# Side-chain replacements in a minibinder against a head-tail connector protein

The target is a head-tail connector protein from Erythrobacteraceae.

Target sequence: MRAIEIQAPYVAAALAELKQWLAITTTQDDALLADLVAGAHSMCRRFTGTFPLQTIVAEILPASGDWRALTARPFMMVRRVVALDVYGTPRTLDADAFAIELIAAGLARFRLTHAAVEPRVEVTYDAGLASDWSQLDEGLRHGIVRYAADQYRRRDRADDDRPPSAVSALWQPWREMRL

Starting minibinder sequence: REEYLAILESYGYDEVIEAEFKEFPDRVEVDAILRRSFPGEPPPLIRTEFIFERRPDGGYRLFIRQRQEPVQ

Backbone model:
Amino acid sequence: MRAIEIQAPYVAAALAELKQWLAITTTQDDALLADLVAGAHSMCRRFTGTFPLQTIVAEILPASGDWRALTARPFMMVRRVVALDVYGTPRTLDADAFAIELIAAGLARFRLTHAAVEPRVEVTYDAGLASDWSQLDEGLRHGIVRYAADQYRRRDRADDDRPPSAVSALWQPWREMRL
Amino acid sequence: REEYLAILESYGYDEVIEAEFKEFPDRVEVDAILRRSFPGEPPPLIRTEFIFERRPDGGYRLFIRQRQEPVQ
Repeated sequence: MRAIEIQAPYVAAALAELKQWLAITTTQDDALLADLVAGAHSMCRRFTGTFPLQTIVAEILPASGDWRALTARPFMMVRRVVALDVYGTPRTLDADAFAIELIAAGLARFRLTHAAVEPRVEVTYDAGLASDWSQLDEGLRHGIVRYAADQYRRRDRADDDRPPSAVSALWQPWREMRL
Repeated sequence: REEYLAILESYGYDEVIEAEFKEFPDRVEVDAILRRSFPGEPPPLIRTEFIFERRPDGGYRLFIRQRQEPVQ
């Protein structure tokens, strides 16, 4: 699974909140802080197993009539499906050529309904709990900001696999979002 | 019916402007017009078909067929 794009408006809003938390009033570190926000969002995603903010994801799957789960959750919408030949040349598929099933806990699965000569497909879709920063749960927002602020103050990552205890407490309720 | 719309809301489809329901022995098809906001150039409204396929145990399987054509 690979994220193609992070939504630019949420970066700006999150950056503003991070700067307020850090009491930064200048713009000289904005690129660094924006990178830290993106990294904090990624860490929140890894910790919770969900995309907090709407993210465009491209996933390559076998061109198969068998159901295969999409890995990013919660699923929001499909944008396009292309069949890829052995050279990676895309052929856009109509909605009639595939099926998407919405499963509990925001998971979706995909299959072709029409045979394709190409060996693979690329499914481009949106996944996320909220479409913008203001709609994201306060605990998730606060944890992202605190994680990014902690990274800014330390200039290193003492534990790449685990967030600080205060941050993990804010995110923990979302780790058990299962159905 | 309202129960189908509540299920769709649980998947984040909470701004259903219009919905037409077609019942069949084995499924309910919902042809909906949704409002979805996306940063950049999102369409203000999209047309989406949801299919609630009945299971033998009384539950449903939910399928989606999205058309990315804007609704004027």

All structures and binding effects described here are computed predictions, not measurements.

Variant 1. For leucine 62 to phenylalanine with glutamine 68 to leucine, the model expects binding to fall sharply. In the parent sequence, the best design so far, Leu62 lies on the binder's fourth strand, pairing its backbone with target Leu102 and packing against that residue. Loop residue Gln68 hydrogen-bonds to the backbone of target Val78, which a leucine side chain cannot do. The variant cannot be placed reliably, and either replacement could be responsible.

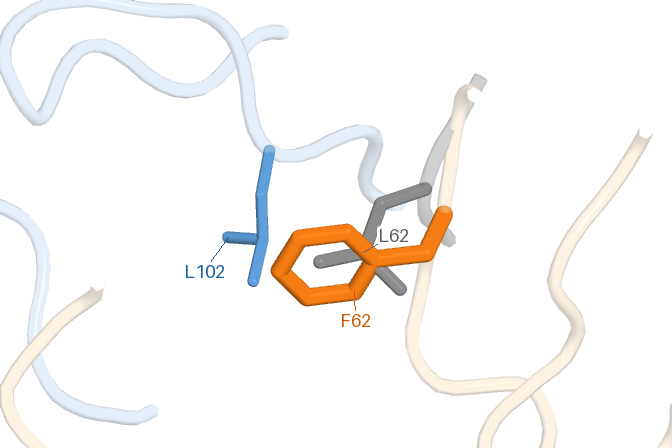
Leucine 62 to phenylalanine, overlaid on the parent pose near target Leu102, with the old side chain gray, the new one orange and target residues blue. Only one of the repeated predictions is pictured each time, with dashes for its possible hydrogen bonds; the text counts only contacts that most of the models share.

Variant 2. Consider arginine 65 to glutamine with glutamine 66 to glutamate. Relative to the parent sequence, predicted affinity is greatly lowered. Binder Arg65, on the fourth strand, rests against target Ala95. Gln66, in the following loop, lies against target Met77 and Val78 and hydrogen-bonds to the Val78 backbone. No dependable pose emerges, perhaps because the pair adds net negative charge near target Asp96.

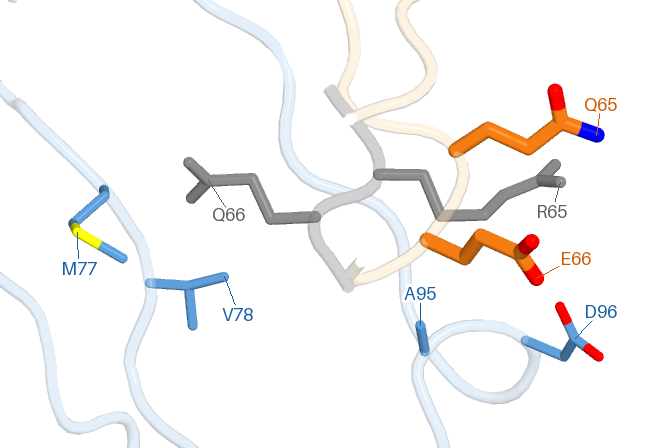
Arginine 65 to glutamine and glutamine 66 to glutamate, overlaid near target Met77, Val78, Ala95 and Asp96.

Variant 3. The predicted affinity of the proline 39 to methionine variant, set against the parent sequence, comes out far ahead. In this binder loop, proline only grazes target Ser131, and methionine only grazes target Arg79 and Asp126. Binder Tyr13 also gains packing on target Met76. These modest changes do not explain so large a gain, though removing proline's rigid ring may let the loop settle better. This variant becomes the parent sequence.

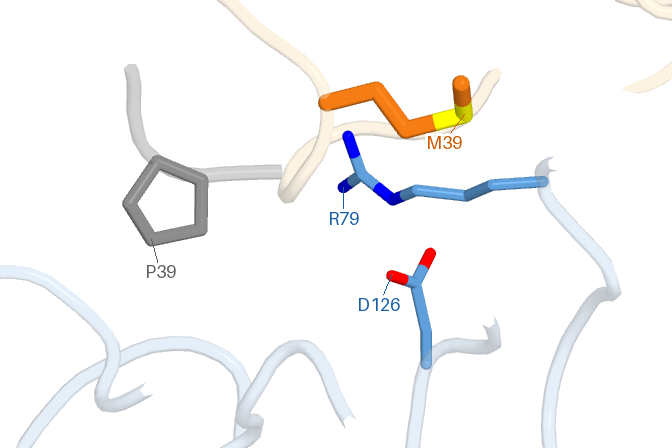
Proline 39 to methionine near target Arg79 and Asp126, with the old binder overlaid on the new pose.

Variant 4. A quick pass on glutamine 68 to aspartate suggests that it badly hurts predicted binding. Binder Gln68 now only brushes target Val78 and Arg79, while aspartate brushes Met76 and Met77 in a shifted pose. Binder Arg36 and Phe38 gain hydrogen bonds to target Met76 and Ser131. However, binder Tyr13 loses both its hydrogen bond and its packing with Met76, and Ile46 leaves Met77. A short, charged side chain may suit this greasy patch poorly.

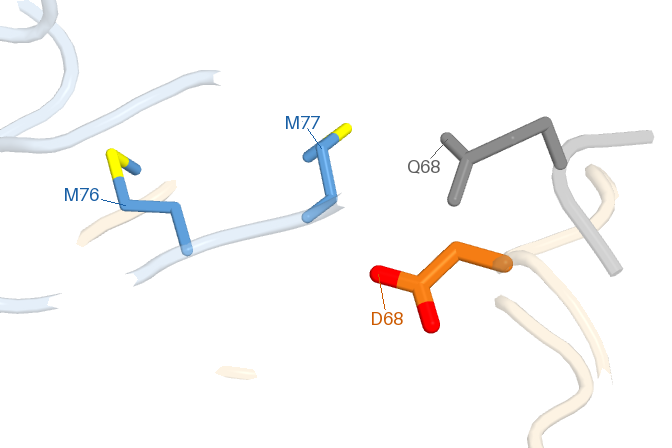
Glutamine 68 to aspartate beside target Met76 and Met77.

Variant 5. For arginine 36 to tyrosine with leucine 62 to proline, the model expects a steep drop in binding. Binder loop residue Arg36 packs against target Met77 in the parent sequence, but the variant has no trustworthy placement. Proline lacks the amide hydrogen used in strand pairing, so it could disrupt the binder's link to target Leu102. That is plausible, although the two replacements are not separated here.

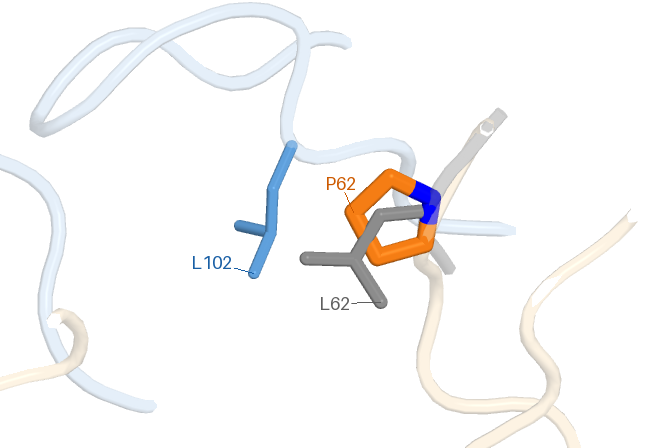
Leucine 62 to proline, overlaid on the parent pose beside target Leu102.

Variant 6. Consider tyrosine 13 to phenylalanine with arginine 61 to asparagine. Predicted affinity is much lower than that of the parent sequence. From its loop, binder Tyr13 hydrogen-bonds to the backbone of target Met76 and packs on Met76 and Leu102. Arg61, on the fourth strand, forms a salt bridge with target Glu101. The pair removes both the hydroxyl and the positive charge, and the binder's position becomes uncertain.

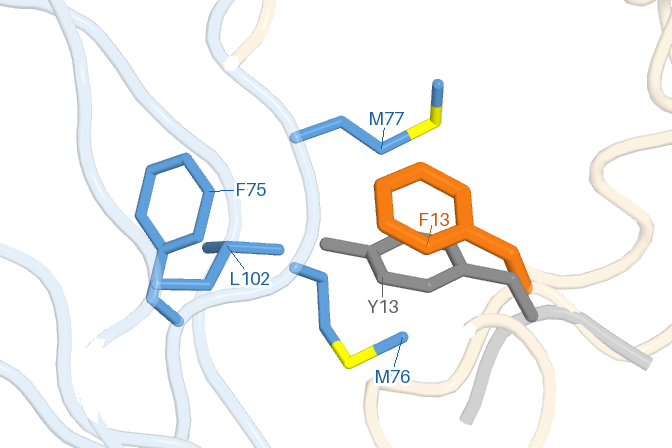
Tyrosine 13 to phenylalanine, overlaid near target Phe75, Met76, Met77 and Leu102.

Variant 7. The computed affinity of the tyrosine 13 to asparagine variant comes out far behind, and no convincing pose is found. Asparagine can form hydrogen bonds, but it is short and has no ring to lay against target Met76 and Leu102. Together with the phenylalanine variant, this suggests that the site favors a hydrogen-bonding group with tyrosine's reach, though only asparagine is tested alone.

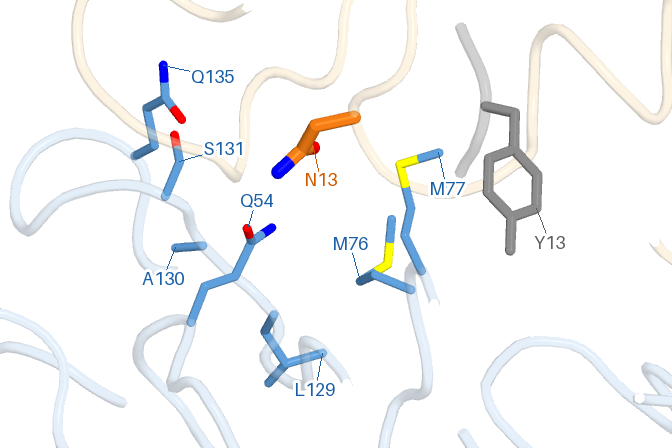
Tyrosine 13 to asparagine, overlaid near target Gln54, Met76, Met77 and Ser131.

Variant 8. At a glance, tyrosine 11 to leucine with methionine 39 to histidine seems very harmful to predicted binding. Tyr11, on the binder's first helix, packs against target Leu102, Ala104 and Ala105, while Met39 lightly touches Arg79 and Asp126. Leucine gives up a flat ring, and histidine displaces the methionine that helped earlier. The complex is too uncertain to show which matters more.

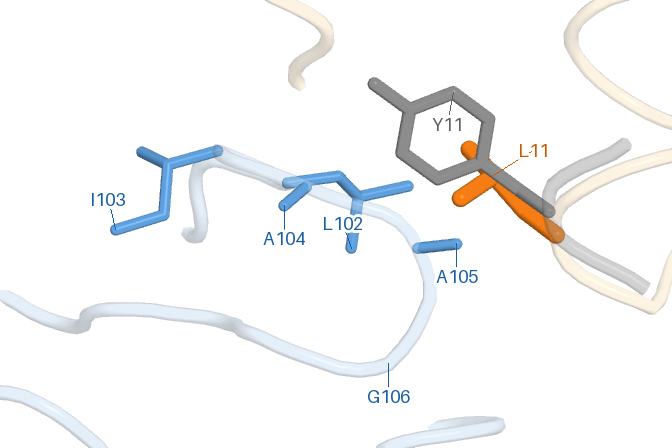
Tyrosine 11 to leucine, overlaid near target Leu102, Ala104 and Ala105.

Variant 9. For leucine 62 to methionine, the model expects binding to fall a long way, with no reliable docking. The replacement looks conservative, since methionine is hydrophobic and can make the same backbone bonds to target Leu102. Yet it is unbranched and more flexible. With the phenylalanine and proline variants also faring poorly, the inference is that this binder position depends on leucine's particular shape.

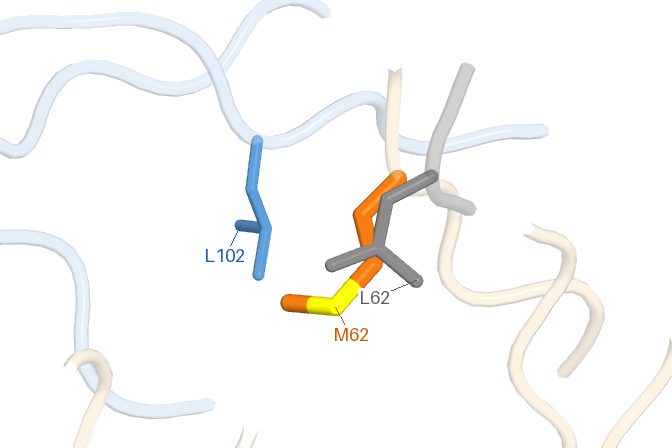
Leucine 62 to methionine beside target Leu102.

Variant 10. Consider arginine 61 to glutamate with arginine 65 to lysine. Against the parent sequence, modelled affinity is sharply lowered and the pose is unresolved. Binder Arg61 pairs with target Glu101 despite the nearby positive charge of target Arg109, so glutamate would turn that attraction into repulsion. Lysine keeps the charge of binder Arg65 beside target Ala95, making it the milder change chemically, but its effect is not isolated.

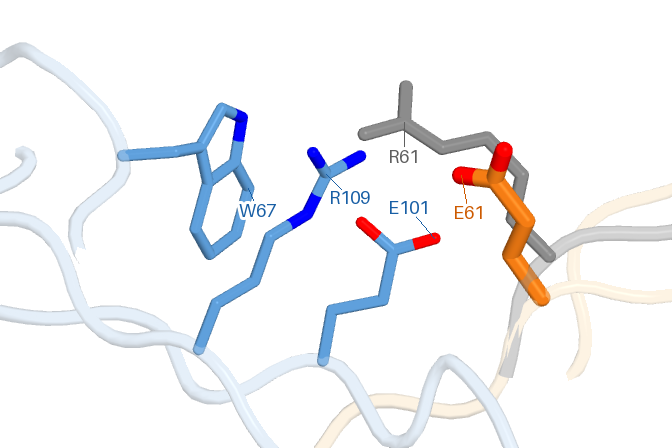
Arginine 61 to glutamate, overlaid near target Trp67, Glu101 and Arg109.

Variant 11. With arginine 36 to glycine and arginine 67 to histidine, predicted affinity comes out well behind the parent sequence. Glycine removes the binder side chain that lies on target Met77 and may loosen its loop. Binder Arg67, also in a loop, has no stable target contact to lose at this stage. The model cannot settle on a complex, so the cause remains open.

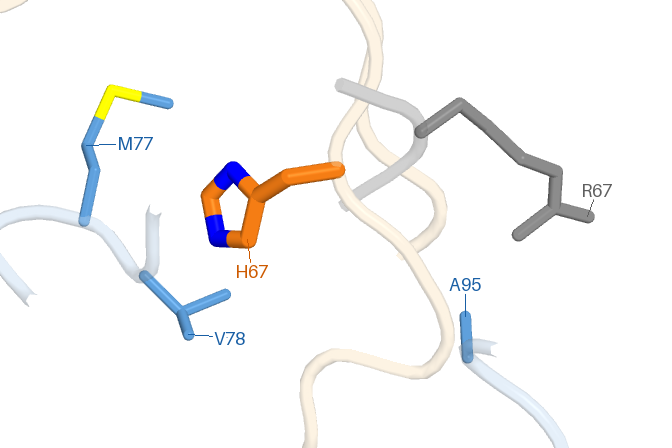
Arginine 67 to histidine, overlaid near target Met77, Val78 and Ala95.

Variant 12. On a quick pass, arginine 61 to isoleucine seems to hurt predicted binding severely, leaving no credible pose. Isoleucine generally suits strands, and it would remove the like-charge encounter with target Arg109. It cannot, however, form the salt bridge to target Glu101. This single replacement supports the reading that the bridge matters, as do the asparagine and glutamate variants.

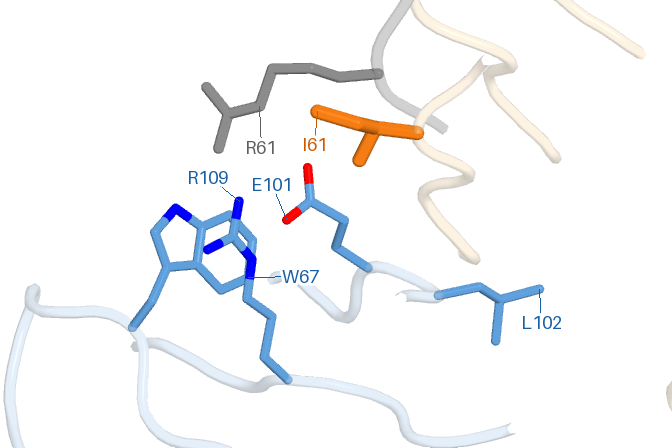
Arginine 61 to isoleucine near target Trp67, Glu101, Leu102 and Arg109.

Variant 13. For leucine 34 to tryptophan with glutamine 66 to isoleucine, the model expects much weaker binding. Leu34, on the binder's second strand, makes no lasting target contact, whereas tryptophan reaches target Met77. Isoleucine at 66 packs on target Val78 and Phe98 but gives up glutamine's hydrogen bond to Val78 and its contact with Met77. The pose shifts, and binder Ile64 gains packing on target Phe75. Added hydrophobic contact evidently does not guarantee a better prediction.

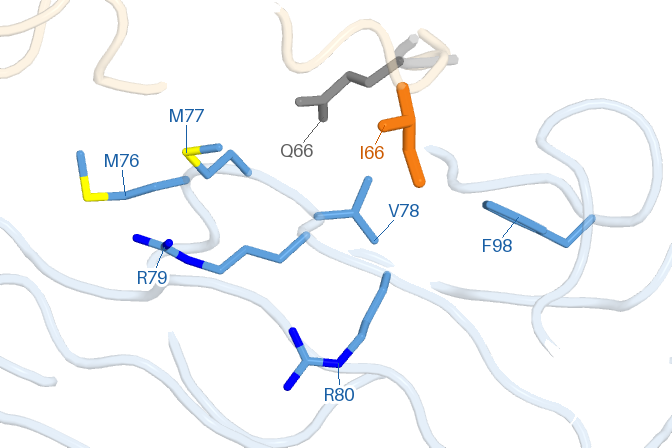
Glutamine 66 to isoleucine near target Met77, Val78 and Phe98.

Variant 14. Consider glutamine 66 to glycine with glutamine 68 to proline. Expected affinity is far below that of the parent sequence. Glycine only skims target Val78, Ala95 and Phe98, while proline packs on Met77. The binder moves: its Arg36 and Phe38 gain hydrogen bonds to target Met76 and Ser131, and its Arg67 meets Val78. Meanwhile, binder Tyr13 loses its hold on Met76 and Phe38 leaves target Gln54. The shift resembles that of variant 4, which also replaces Gln68.

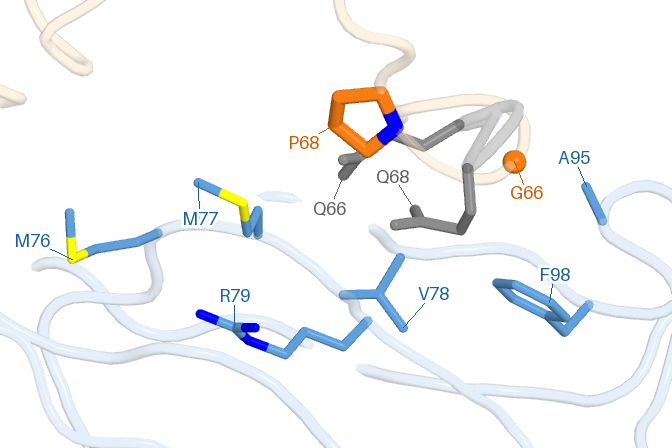
Glutamine 66 to glycine and glutamine 68 to proline near target Met77, Val78, Ala95 and Phe98.

Variant 15. The modelled affinity of the variant combining arginine 61 to proline with glutamine 66 to tyrosine comes out far behind. Proline removes the salt bridge to target Glu101 and may distort the binder's pairing strand. Tyrosine puts a bulky ring where glutamine meets target Met77 and Val78. No clear pose results, and since replacing Arg61 alone is already costly, this says little about the tyrosine.

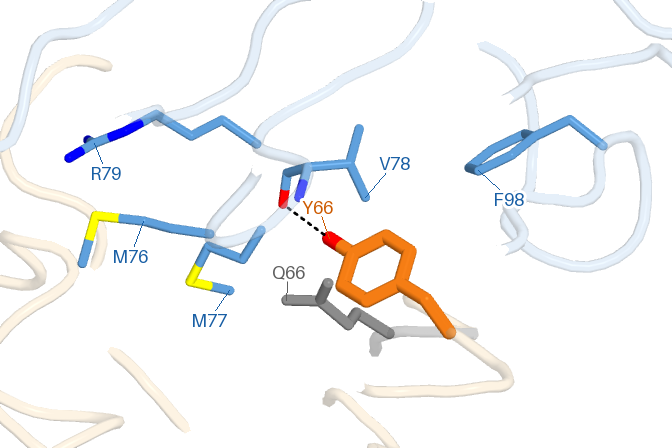
Glutamine 66 to tyrosine near target Met77, Val78 and Phe98.

Variant 16. A first look at tyrosine 11 to histidine with glutamine 66 to glycine suggests that it helps predicted binding. Histidine keeps a ring on target Leu102 but lets go of Ala104 and Ala105. Glycine trades the Met77 and Val78 contacts for a backbone hydrogen bond with target Phe98. Binder Arg67 and Arg36 gain hydrogen bonds to the backbones of target Leu93 and Met76, and Ile64 packs on Phe75. Binder Tyr13 and Arg61 lose packing but keep their polar contacts. Glycine's flexibility may extend the strand pairing, though it does not do so alongside Pro68, and neither replacement is tested alone. This variant becomes the parent sequence.

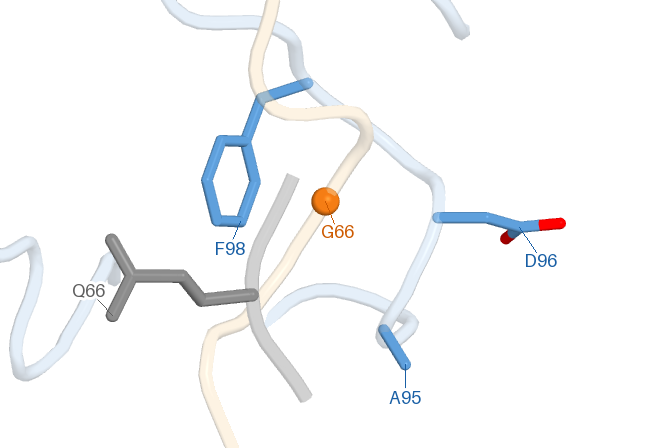
Glutamine 66 to glycine near target Ala95, Asp96 and Phe98, with the old binder overlaid on the new pose.

Variant 17. For methionine 39 to proline with arginine 67 to alanine, the model expects binding to fall. Binder Met39 now packs on target Met77 and Arg79, whereas proline contacts Gln135. Binder Arg67 hydrogen-bonds to the backbones of target Leu93 and Ala95 and packs on Ala95 and Phe98, while alanine makes only glancing contacts. Binder Phe38 also leaves target Gln54, Met77 and Asp126. New links, including a salt bridge from binder Arg65 to target Asp96 and a backbone bond from Gln68 to Val78, apparently do not compensate.

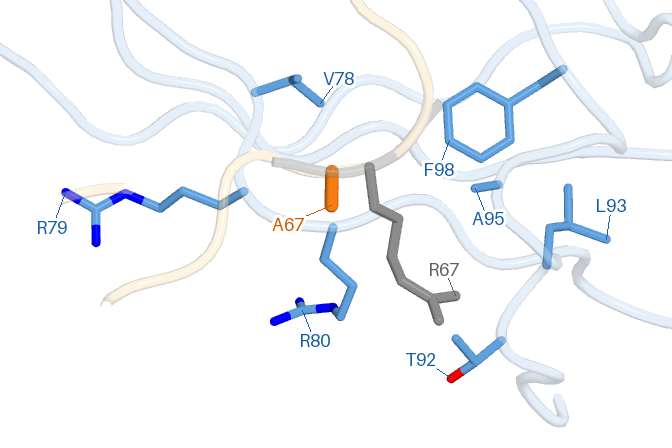
Arginine 67 to alanine near target Val78, Leu93, Ala95 and Phe98.

The best design overall is variant 16, which carries tyrosine 11 to histidine, proline 39 to methionine and glutamine 66 to glycine. It is predicted to bind far better than the starting design, with a confidently modelled interface.

Final sequence: REEYLAILESHGYDEVIEAEFKEFPDRVEVDAILRRSFMGEPPPLIRTEFIFERRPDGGYRLFIRGRQEPVQ

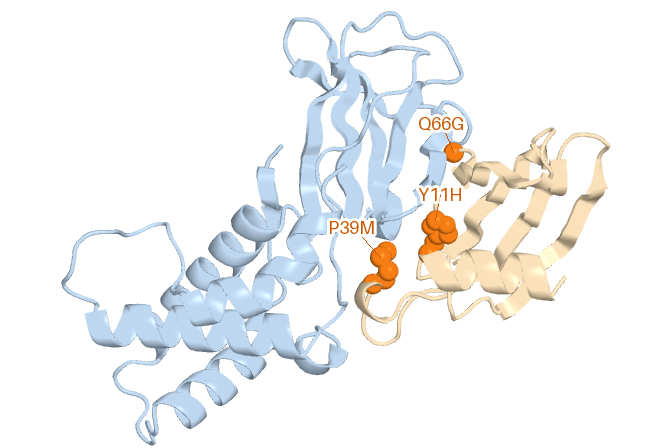
The final complex, with the target pale blue, the binder pale orange and side chains that differ from the start as orange spheres.

Against this target, the predictions favor a binder strand that pairs with the backbone from target Phe98 to Leu102, here through binder Gly66, Ile64 and Leu62. Along it, they favor leucine at 62 against target Leu102 and arginine at 61 opposite Glu101. The untested binder residues Phe63 and Ile64 supply hydrophobic packing on target Trp67 and Phe75, respectively. Glycine at 66 is favored together with histidine at 11, and in that setting binder Arg67 reaches target Leu93, Ala95 and Phe98.

The other anchor is the target stretch from Met76 to Arg79. Here the predictions favor nonpolar packing around Met77, from binder Phe38, Met39 and Ile46, combined with long side chains that hydrogen-bond to the target backbone: binder Tyr13 and Arg36 to Met76, and Gln68 to Val78.

They disfavor losing the positive charge at binder position 61, reshaping Leu62 even conservatively, shortening Tyr13, placing aspartate at 68 or keeping proline at 39. Added bulk or new hydrogen bonds bring no predicted benefit in the variants where the binder also shifts out of its pose.